Minibinder design against a Neptunomonas YchJ family protein

This site on a YchJ family protein from Neptunomonas poses a problem of mixed chemistry. Aromatic and aliphatic side chains on its helices and strands lie among acids, amides and a few bases, so a binder must cover greasy surface without leaving polar groups buried and unpaired. All structures and binding changes here come from computer prediction, and none is a laboratory measurement.

Target sequence (possibly a single domain): MLTTPSSDQHCPCGSGLLFDKCCKSYIEGAQLAPTAQALMRSRYTAFALGAVDYLIDTTAPSKRHADDHSVISEQVKNTQWCGLTIRQCKQGQAKDSTGEVEFDAYFIANGEAGVLHERSRFYKENNQWLYIDGDVSFDKE

Starting binder, 82 residues: DDDDDNKELSIIYRTLQILFKIYKKIMKRFRGRGRRFRRRIKRIFRKILNFLKRRFRKLPKSPYGKRNIFMVIFPFEQSLSQ

Modelled complex:
């Protein structure tokens, strides 16, 4: 079952904005994320809240797999995301067609804390930013 | 095929989760034992972990399946290195 922050709670992505003024409209499909960073933040929030369909729908079609729903659902079940820091953005603005976002995402999984570092790649097609893939690494908490 | 590879990825992921849970229970139960004993346990689990990592490395993967496995491998390796 998905848990959704109330409208007066801060967005899980750590932007400092309330959820309903940050990632909510993107995840619910009311608006498209205008930049690669906005998409990345909304996807982080979707992982944190278990909005699995949003994650699949914002993945580049060529990178989708038939079992993605099952695989992502398993991660949501076993992982608690507890912080996000954006380290760098390369391109990815509203006028761009490609972009990269480098970030640290803090998590607890299987009772252990960790940090996922990723340099994620995005492209925009038909005015929609989509996730391609990323270079991942892990650091100690 | 893709379905078989994804089934093996799911099995590896679940195996890693169970293995790490068992490891943590053992290390907690034997916290009072000497460093030589605990180091021997870590060595056994590292061999098992390395075997699973070799299996995982050979499989074609979606970004999500790979990420799930890394989310278990990383803290497991950190615990083994302590």
């Amino acid at each position: 079952m998905l848990t959704t922050p109330s409208s007066d709670q801060h967005c899980p992505c750590g932007s400092g904005l309330l959820f309903d003024k940050c990632c909510k409209s993107y995840i619910e499909g009311a608006q498209l994320a205008p930049t690669a960073q906005a998409l990345m933040r909304s996807r982080y929030t979707a992982f944190a809240l278990g909005a699995v369909d949003y994650l699949i729908d914002t993945t580049a079609p060529s990178k989708r797999h038939a079992d993605d729903h099952s695989v992502i659902s398993e991660q949501v079940k076993n992982t608690q995301w507890c912080g996000l820091t954006i380290r760098q953005c390369k391109q990815g603005q509203a006028k761009d067609s490609t972009g990269e976002v480098e970030f640290d995402a803090y998590f607890i999984a299987n009772g252990e804390a960790g940090v996922l570092h990723e340099r994620s790649r995005f492209y925009k097609e038909n005015n929609q930013w989509l996730y391609i893939d990323g270079d991942v690494s892990f650091d100690k908490e | 095929d893709d379905d078989d590879d994804n089934k093996e990825l799911s099995i590896i992921y679940r195996t890693l989760q169970i293995l790490f849970k068992i490891y943590k229970k053992i290390m907690k139960r034997f916290r009072g034992r000497g460093r030589r004993f605990r180091r021997r346990i870590k060595r056994i689990f590292r061999k098992i972990l390395n075997f699973l990592k070799r299996r995982f490395r050979k499989l074609p993967k979606s970004p999500y399946g790979k990420r799930n496995i890394f989310m278990v491998i990383f803290p497991f390796e950190q615990s083994l290195s302590q």

Each trial modifies the incumbent, the best design so far. Substituted residues always belong to the binder, and the partners they contact belong to the target.

Trial 1. Phe20Leu/Ser62Ala/Asn68Phe changes residues that touch the target's Glu112, His65 and Gln75, respectively; Asn68 also hydrogen-bonds to the Val71 backbone. The variant ranks lower. It cannot be placed reliably on the target, so no new contacts are available to explain the loss.

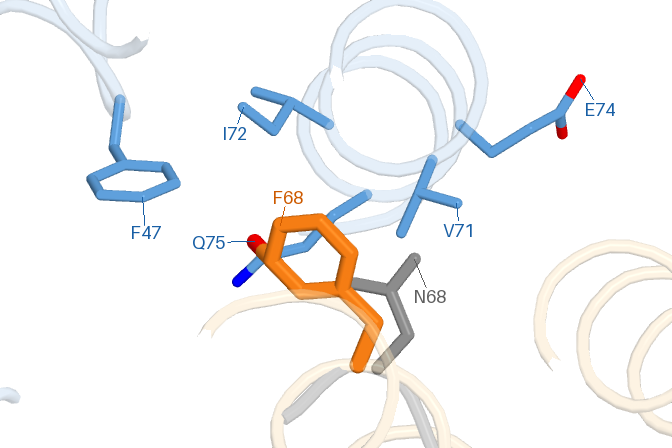
Asn68Phe near the target's Val71, Glu74 and Gln75, with the old side chain gray, the new one orange and target residues blue. In every panel, a dashed line is a polar contact in that particular model; the text counts only contacts that most of the models share.

Trial 2. Asn6Gln lengthens an amide in the binder's first helix that hydrogen-bonds to the target's Asp67. Predicted affinity is about the same, and the incumbent stays. Gln6 rests on His65 instead, apparently an even trade.

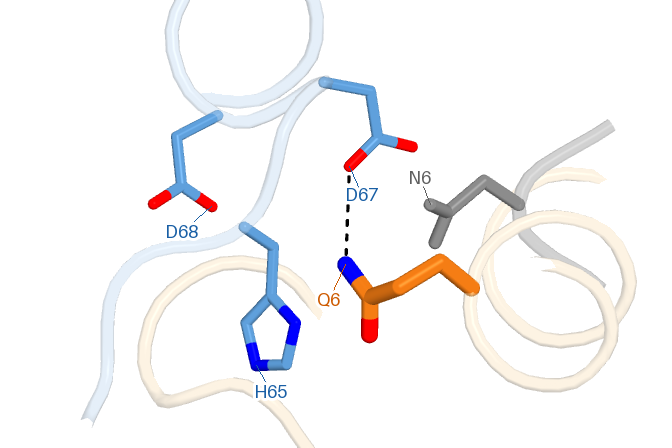
Asn6Gln beside the target's His65, Asp67 and Asp68.

Trial 3. Gln78Tyr puts a ring in the binder's third helix, where glutamine lies against the target's Lys140. The ranking hardly moves, and the substitution is not kept. Tyrosine meets the same lysine, so its extra bulk seems to find no new use.

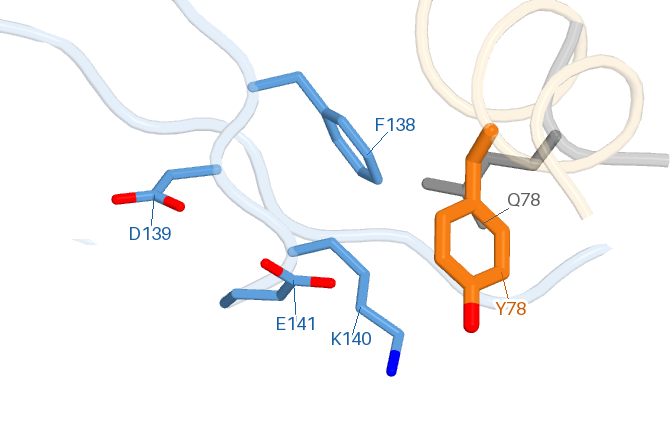
Gln78Tyr near the target's Phe138 and Lys140.

Trial 4. Phe74Met replaces a ring that sits on the target's Phe138. The variant is level with the incumbent by the score and is set aside. Methionine keeps that contact and reaches Phe107, Gly114 and Val115, suggesting that a flexible nonpolar chain can stand in for the ring.

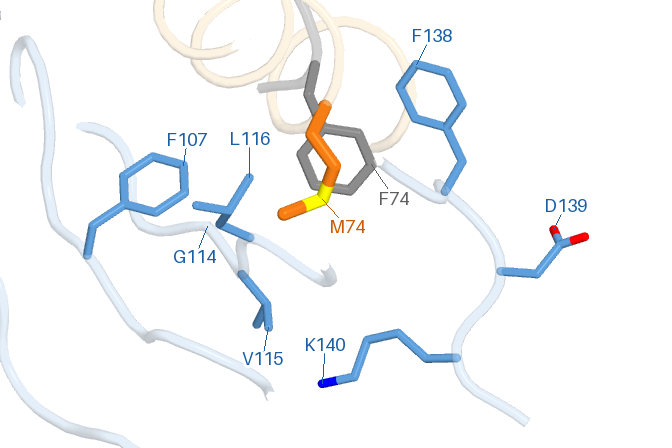
Phe74Met among the target's Phe107, Gly114, Val115 and Phe138.

Trial 5. Tyr13Leu/Tyr64Lys/Pro75Leu alters three anchoring points. Tyr13 touches the target's Glu74 and Asn78, and Pro75 touches Glu112. Tyr64 nestles against Phe47, Asp68 and Ile72 while hydrogen-bonding to Arg43 and Thr59. Predicted affinity falls sharply, and no dependable binding mode emerges. Lysine may be a poor fit for a partly greasy pocket beside an arginine, though its effect is not isolated.

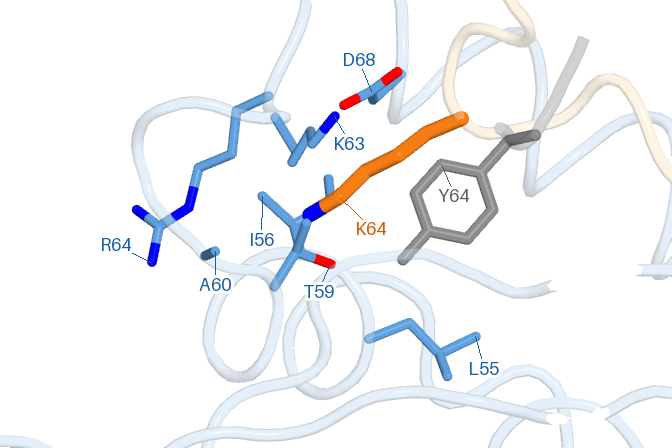
Tyr64Lys near the target's Leu55, Thr59 and Asp68, with the variant overlaid on the earlier design's pose.

Trial 6. Pro75Thr replaces the third-helix proline that rests on the target's Glu112. The variant ranks much higher and becomes the incumbent. Threonine keeps that contact, adds Ala109 and hydrogen-bonds to Asn110. Nearby, the binder's Met71 gains Ala109, Phe74 gains Phe107 and Gln82 bonds to Glu112. A small side chain with both a methyl and a hydroxyl probably suits this half-polar patch, and restoring a backbone NH may also steady the helix.

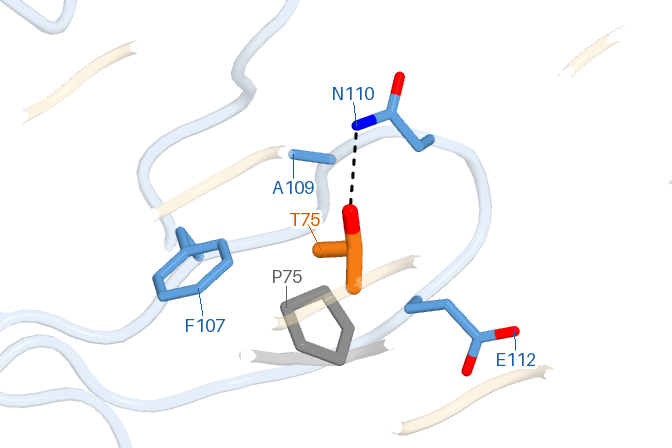
Pro75Thr beside the target's Ala109, Asn110 and Glu112.

Trial 7. Tyr64Ser/Arg67Ile/Gln78His changes the pocket tyrosine, an arginine bonded to the target's Glu118 and Tyr131, and a glutamine now bonded to Glu112 and the Ala113 backbone. The set is predicted to destabilize the complex greatly. Ser64 bonds to Asp68 and touches Ile72 but misses Arg43, Phe47 and Thr59. Ile67 only grazes the surface, while His78 retains Glu112. The emptied pocket and lost salt bridge are both plausible causes.

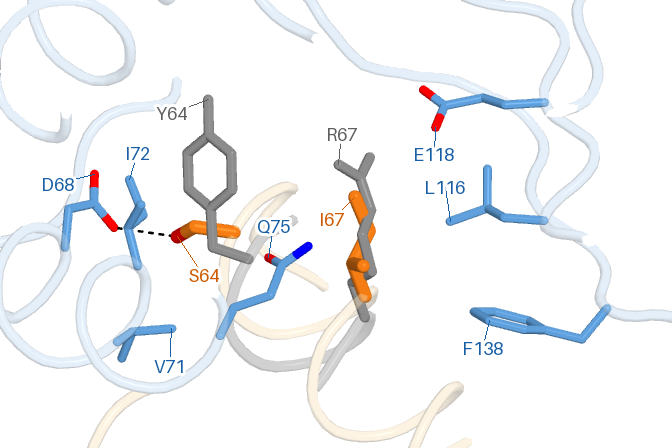
Tyr64Ser/Arg67Ile near the target's Asp68, Ile72, Leu116 and Glu118.

Trial 8. In Gln17Tyr/Ser62Glu/Gln78Tyr, Gln17 skims the target's Asn78 and Asn110, Ser62 bonds to Asp68, and Gln78 bonds to Glu112. The result is far inferior by the score. The binder adopts another pose, with Tyr17 on Phe138, Tyr78 by Leu116 and Glu118, and Glu62 without a lasting partner. Tyr78 is harmless in trial 3, so repulsion between Glu62 and the target's Asp68 is a reasonable suspect.

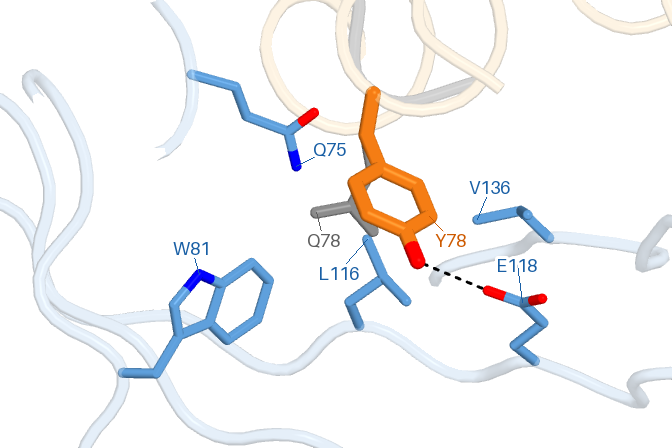
Gln78Tyr near the target's Gln75, Leu116, Glu118 and Val136, with the old binder overlaid on the new pose.

Trial 9. Gln17Asn/Lys61Arg/Met71Ser alters the marginal Gln17, a loop lysine on the target's His65, and a methionine enclosed by Thr79, Trp81, Phe107, Ala109 and Phe138. Predicted affinity drops steeply. Asn17 and Arg61 hold no steady contacts, and Ser71 just brushes Phe107. Leaving this hydrophobic cavity unfilled is probably the main cost.

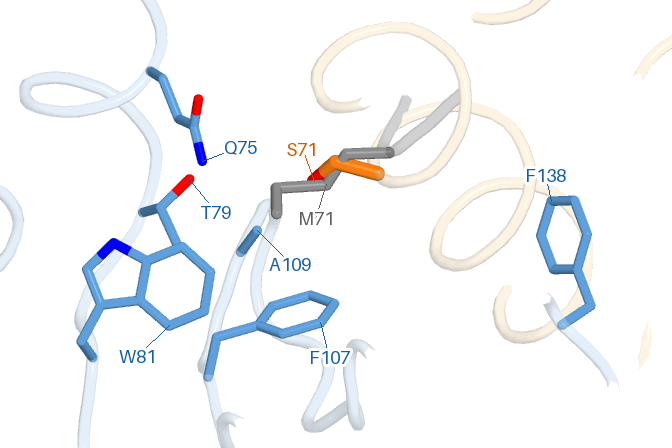
Met71Ser facing the target's Thr79, Trp81, Phe107 and Phe138.

Trial 10. Lys24Glu/Tyr64Ser/Arg67Ile reverses a charge at the edge of the target's Asn110 and again replaces the pocket tyrosine and the arginine paired with Glu118. The variant ranks far lower, with no trustworthy pose. The two substitutions shared with trial 7 are the likeliest cause, although they remain unseparated.

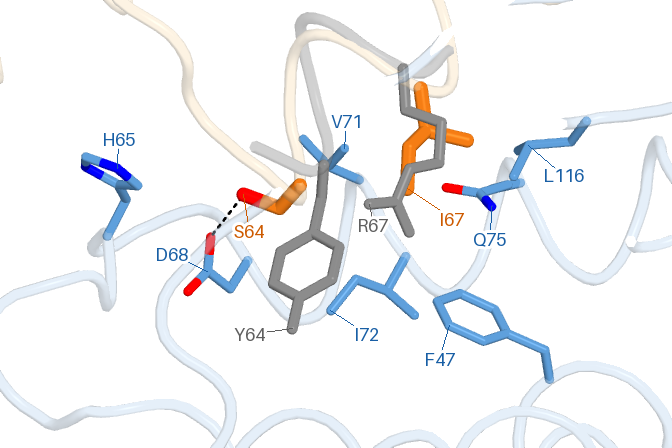
Tyr64Ser/Arg67Ile near the target's Phe47, Asp68, Ile72 and Leu116.

Trial 11. Arg67Thr/Asn68Leu/Gln82Lys changes the binder's links to the target's Glu118 and Tyr131, the Val71 backbone, and Glu112, respectively. Predicted affinity rises, and all three are carried forward. Leu68 lies across Val71, Glu74 and Gln75, Lys82 forms a salt bridge with Glu112, and Thr67 makes only glancing contact. The added packing and charge pair may share the credit. Arg67 is evidently dispensable here, which points toward Tyr64 in trials 7 and 10.

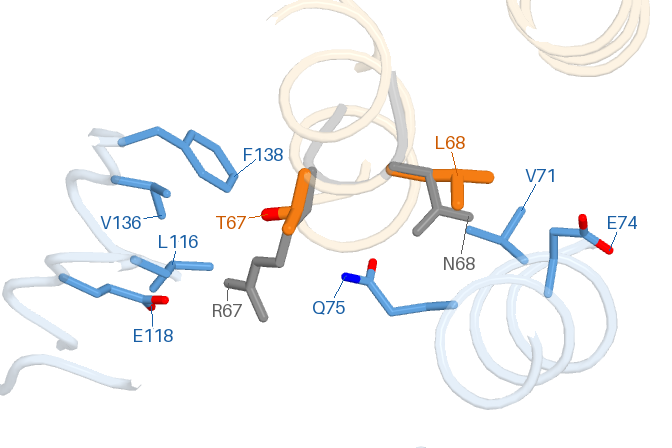
Arg67Thr/Asn68Leu near the target's Val71, Glu74, Gln75 and Glu118.

Trial 12. Tyr64Phe/Gln78Glu/Ser79Ala removes the hydroxyl bonded to the target's Arg43 and Thr59, charges a residue lying on Glu112 and Lys140, and trims a serine that grazes Glu112. By the score, the variant is much inferior. Phe64 still fills the pocket but makes neither hydrogen bond, and Glu78 places an acid against Glu112. Either could be costly.

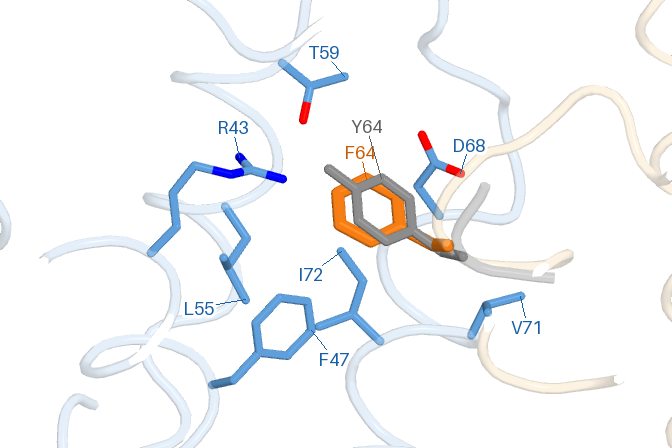
Tyr64Phe among the target's Arg43, Phe47, Thr59 and Ile72.

Trial 13. Asp2Ser/Tyr13His/Tyr64Phe removes the same hydroxyl, along with an aspartate at the fringe of the target's His65 and a tyrosine bonded to Glu74 and Asn78. The design ranks lower. Ser2 has no stable partner, His13 bonds to Gln75 instead, and Phe64 again packs without hydrogen bonds. Two losses sharing Tyr64Phe suggest that the hydroxyl matters as well as the ring.

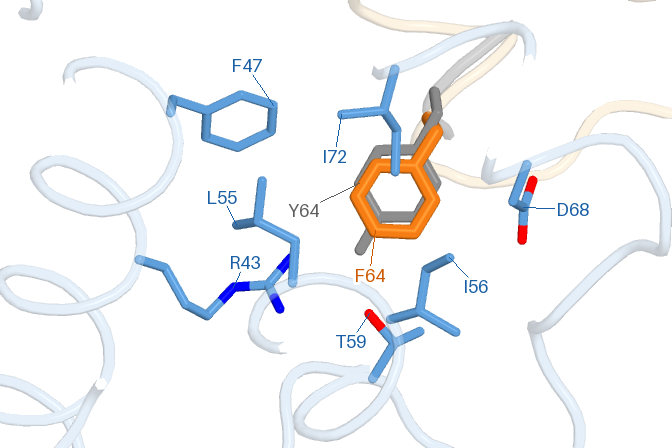
Tyr64Phe near the target's Arg43, Leu55, Thr59 and Asp68.

Trial 14. Asn6Gln/Gly65Leu/Phe70Lys changes an amide on the target's Asp67, a glycine barely reaching Val71, and a ring on Phe138. The combination is predicted to stabilize the complex and becomes the incumbent. Gln6 moves to His65, Leu65 covers Val71, and Lys70 keeps Phe138 while bonding to the Val136 backbone. The binder's Lys66 also gains a salt bridge with Asp133. Because Asn6Gln alone is neutral in trial 2, the other two probably matter more: leucine adds nonpolar surface and favors a helix, while lysine offers both a greasy stem and a polar tip.

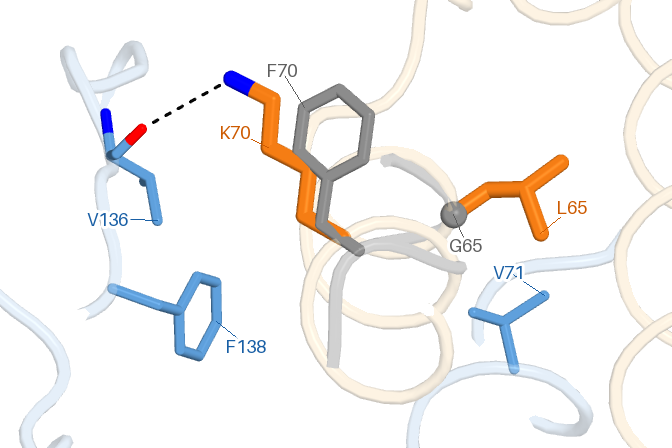
Gly65Leu/Phe70Lys beside the target's Val71, Val136 and Phe138.

Trial 15. Asp3Glu/Leu68Tyr/Ser79Ala alters an aspartate bonded to the target's His65, the leucine on Glu74 and Gln75, and the serine near Glu112. Predicted affinity falls. Glu3 loses His65, and although Tyr68 adds Val71 and a bond to Asn78, the binder's Tyr13 lets go of Glu74. The larger ring may displace its neighbor.

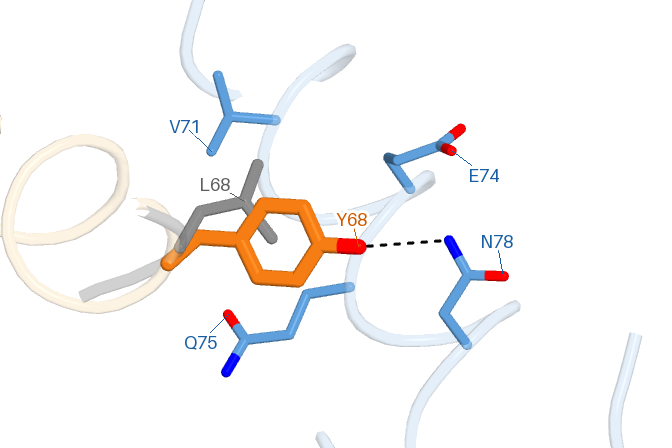
Leu68Tyr against the target's Val71, Glu74, Gln75 and Asn78.

Trial 16. Tyr13His/Lys61Tyr/Phe74Trp replaces the tyrosine bonded to the target's Glu74, a lysine bonded to Lys63 and the Arg64 backbone, and the ring on Phe107, Gly114, Phe138 and Asp139. A large destabilization of the complex is predicted. Trp74 touches more of the target, but His13 loses the hydrogen bond, Tyr61 disengages and the binder's Lys66 leaves Asp133. These polar losses may outweigh any added packing.

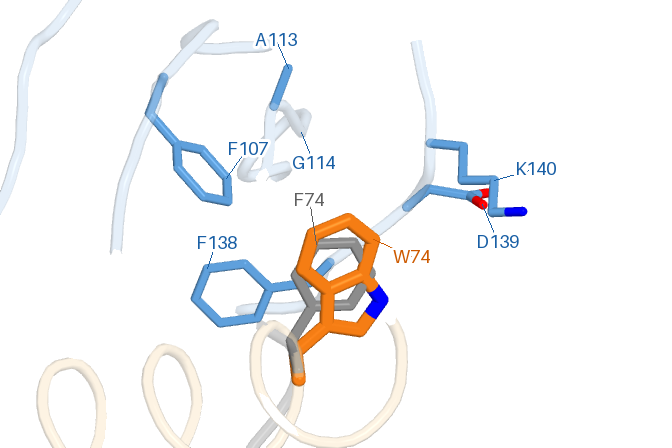
Phe74Trp among the target's Phe107, Ala113, Phe138 and Lys140.

Trial 17. Phe74Leu/Gln78Leu/Lys82Arg changes that same ring, the glutamine on the target's Glu112 and Lys140, and the lysine paired with Glu112. The variant is inferior by the score. Leu78 and Arg82 keep their partners, but Leu74 no longer reaches Phe107 or Gly114. Leucine may lack the reach that lets methionine serve in trial 4.

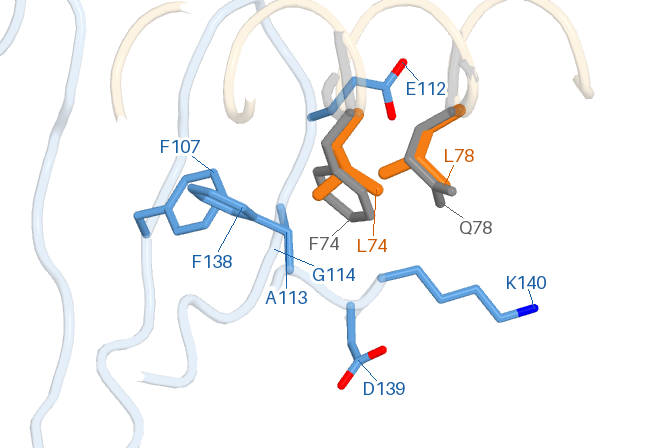
Phe74Leu/Gln78Leu near the target's Phe107, Glu112, Phe138 and Lys140.

Trial 18. Tyr13Ser/Phe20Leu/Leu65Phe alters the residues on the target's Glu74, Asn110 and Val71, respectively. It ranks below the incumbent. Leu20 and Phe65 preserve their contacts, whereas Ser13 has none that persist, making the loss of Tyr13 the simplest explanation.

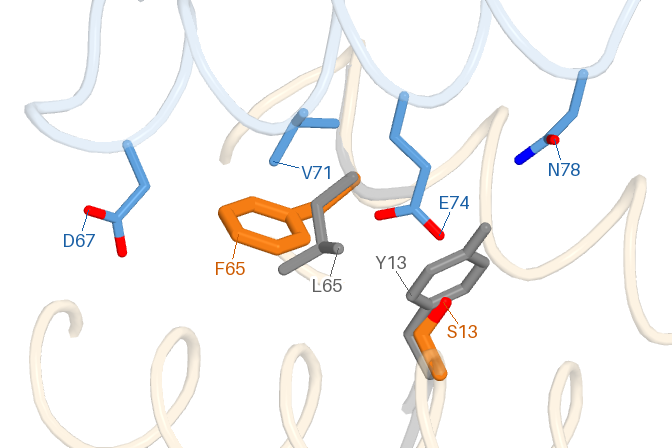
Tyr13Ser/Leu65Phe near the target's Val71, Glu74 and Asn78.

Trial 19. Tyr13Leu/Lys61Pro/Thr75Pro replaces three hydrogen-bonding residues, whose partners are the target's Glu74, Lys63 and Arg64, and Asn110. Predicted affinity falls a long way. Leu13 scarcely meets Glu74, Pro61 disengages, and Pro75 loses Ala109 and the Asn110 bond. Undoing the substitution from trial 6 likely accounts for part of the drop.

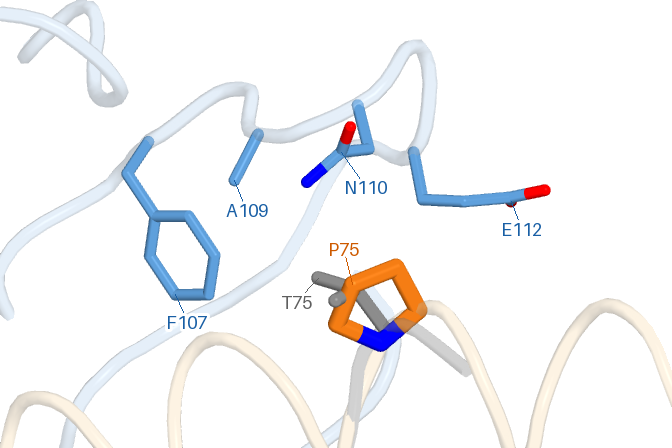
Thr75Pro beside the target's Ala109, Asn110 and Glu112.

The best design is that of trial 14, carrying Asn6Gln/Gly65Leu/Arg67Thr/Asn68Leu/Phe70Lys/Pro75Thr/Gln82Lys. It ranks far higher than the start, and its interface is predicted with confidence.

Final binder: DDDDDQKELSIIYRTLQILFKIYKKIMKRFRGRGRRFRRRIKRIFRKILNFLKRRFRKLPKSPYLKTLIKMVIFTFEQSLSK

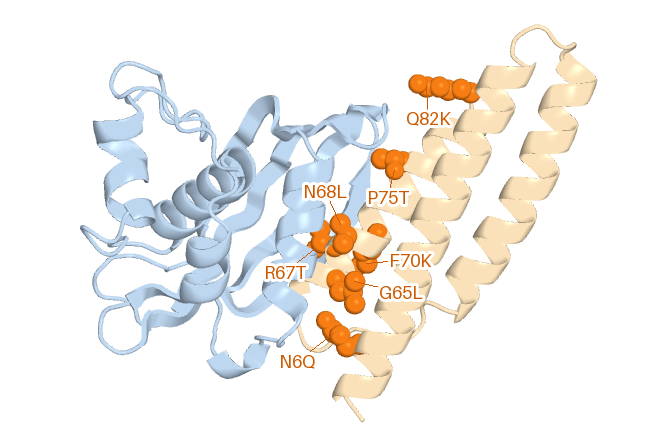
The final complex, with the target pale blue, the binder pale orange and side chains that differ from the start as orange spheres.

The predictions favor an interface carried by the binder's third helix. Position 64 wants tyrosine, with its ring against the target's Phe47 and Ile72 and its hydroxyl at Arg43 and Thr59. Positions 71 and 74 want nonpolar side chains long enough to reach the target's Phe107 and Phe138: methionine at 71, and phenylalanine or methionine at 74. Threonine at 75, bonded to the target's Asn110, is the one gain isolated to a single substitution.

Around this core, on evidence from combined substitutions, the predictions favor leucines at binder positions 65 and 68 against the target's helix, and lysines at 70 and 82 for its Val136 backbone and Glu112. They also favor keeping the binder's Tyr13 and Lys61. Avoid proline at 75, small polar residues in the pockets at 64 and 71, and probably acids at 62 or 78, which face the target's own acids. Extra bulk that merely adds contacts brings no predicted benefit in itself.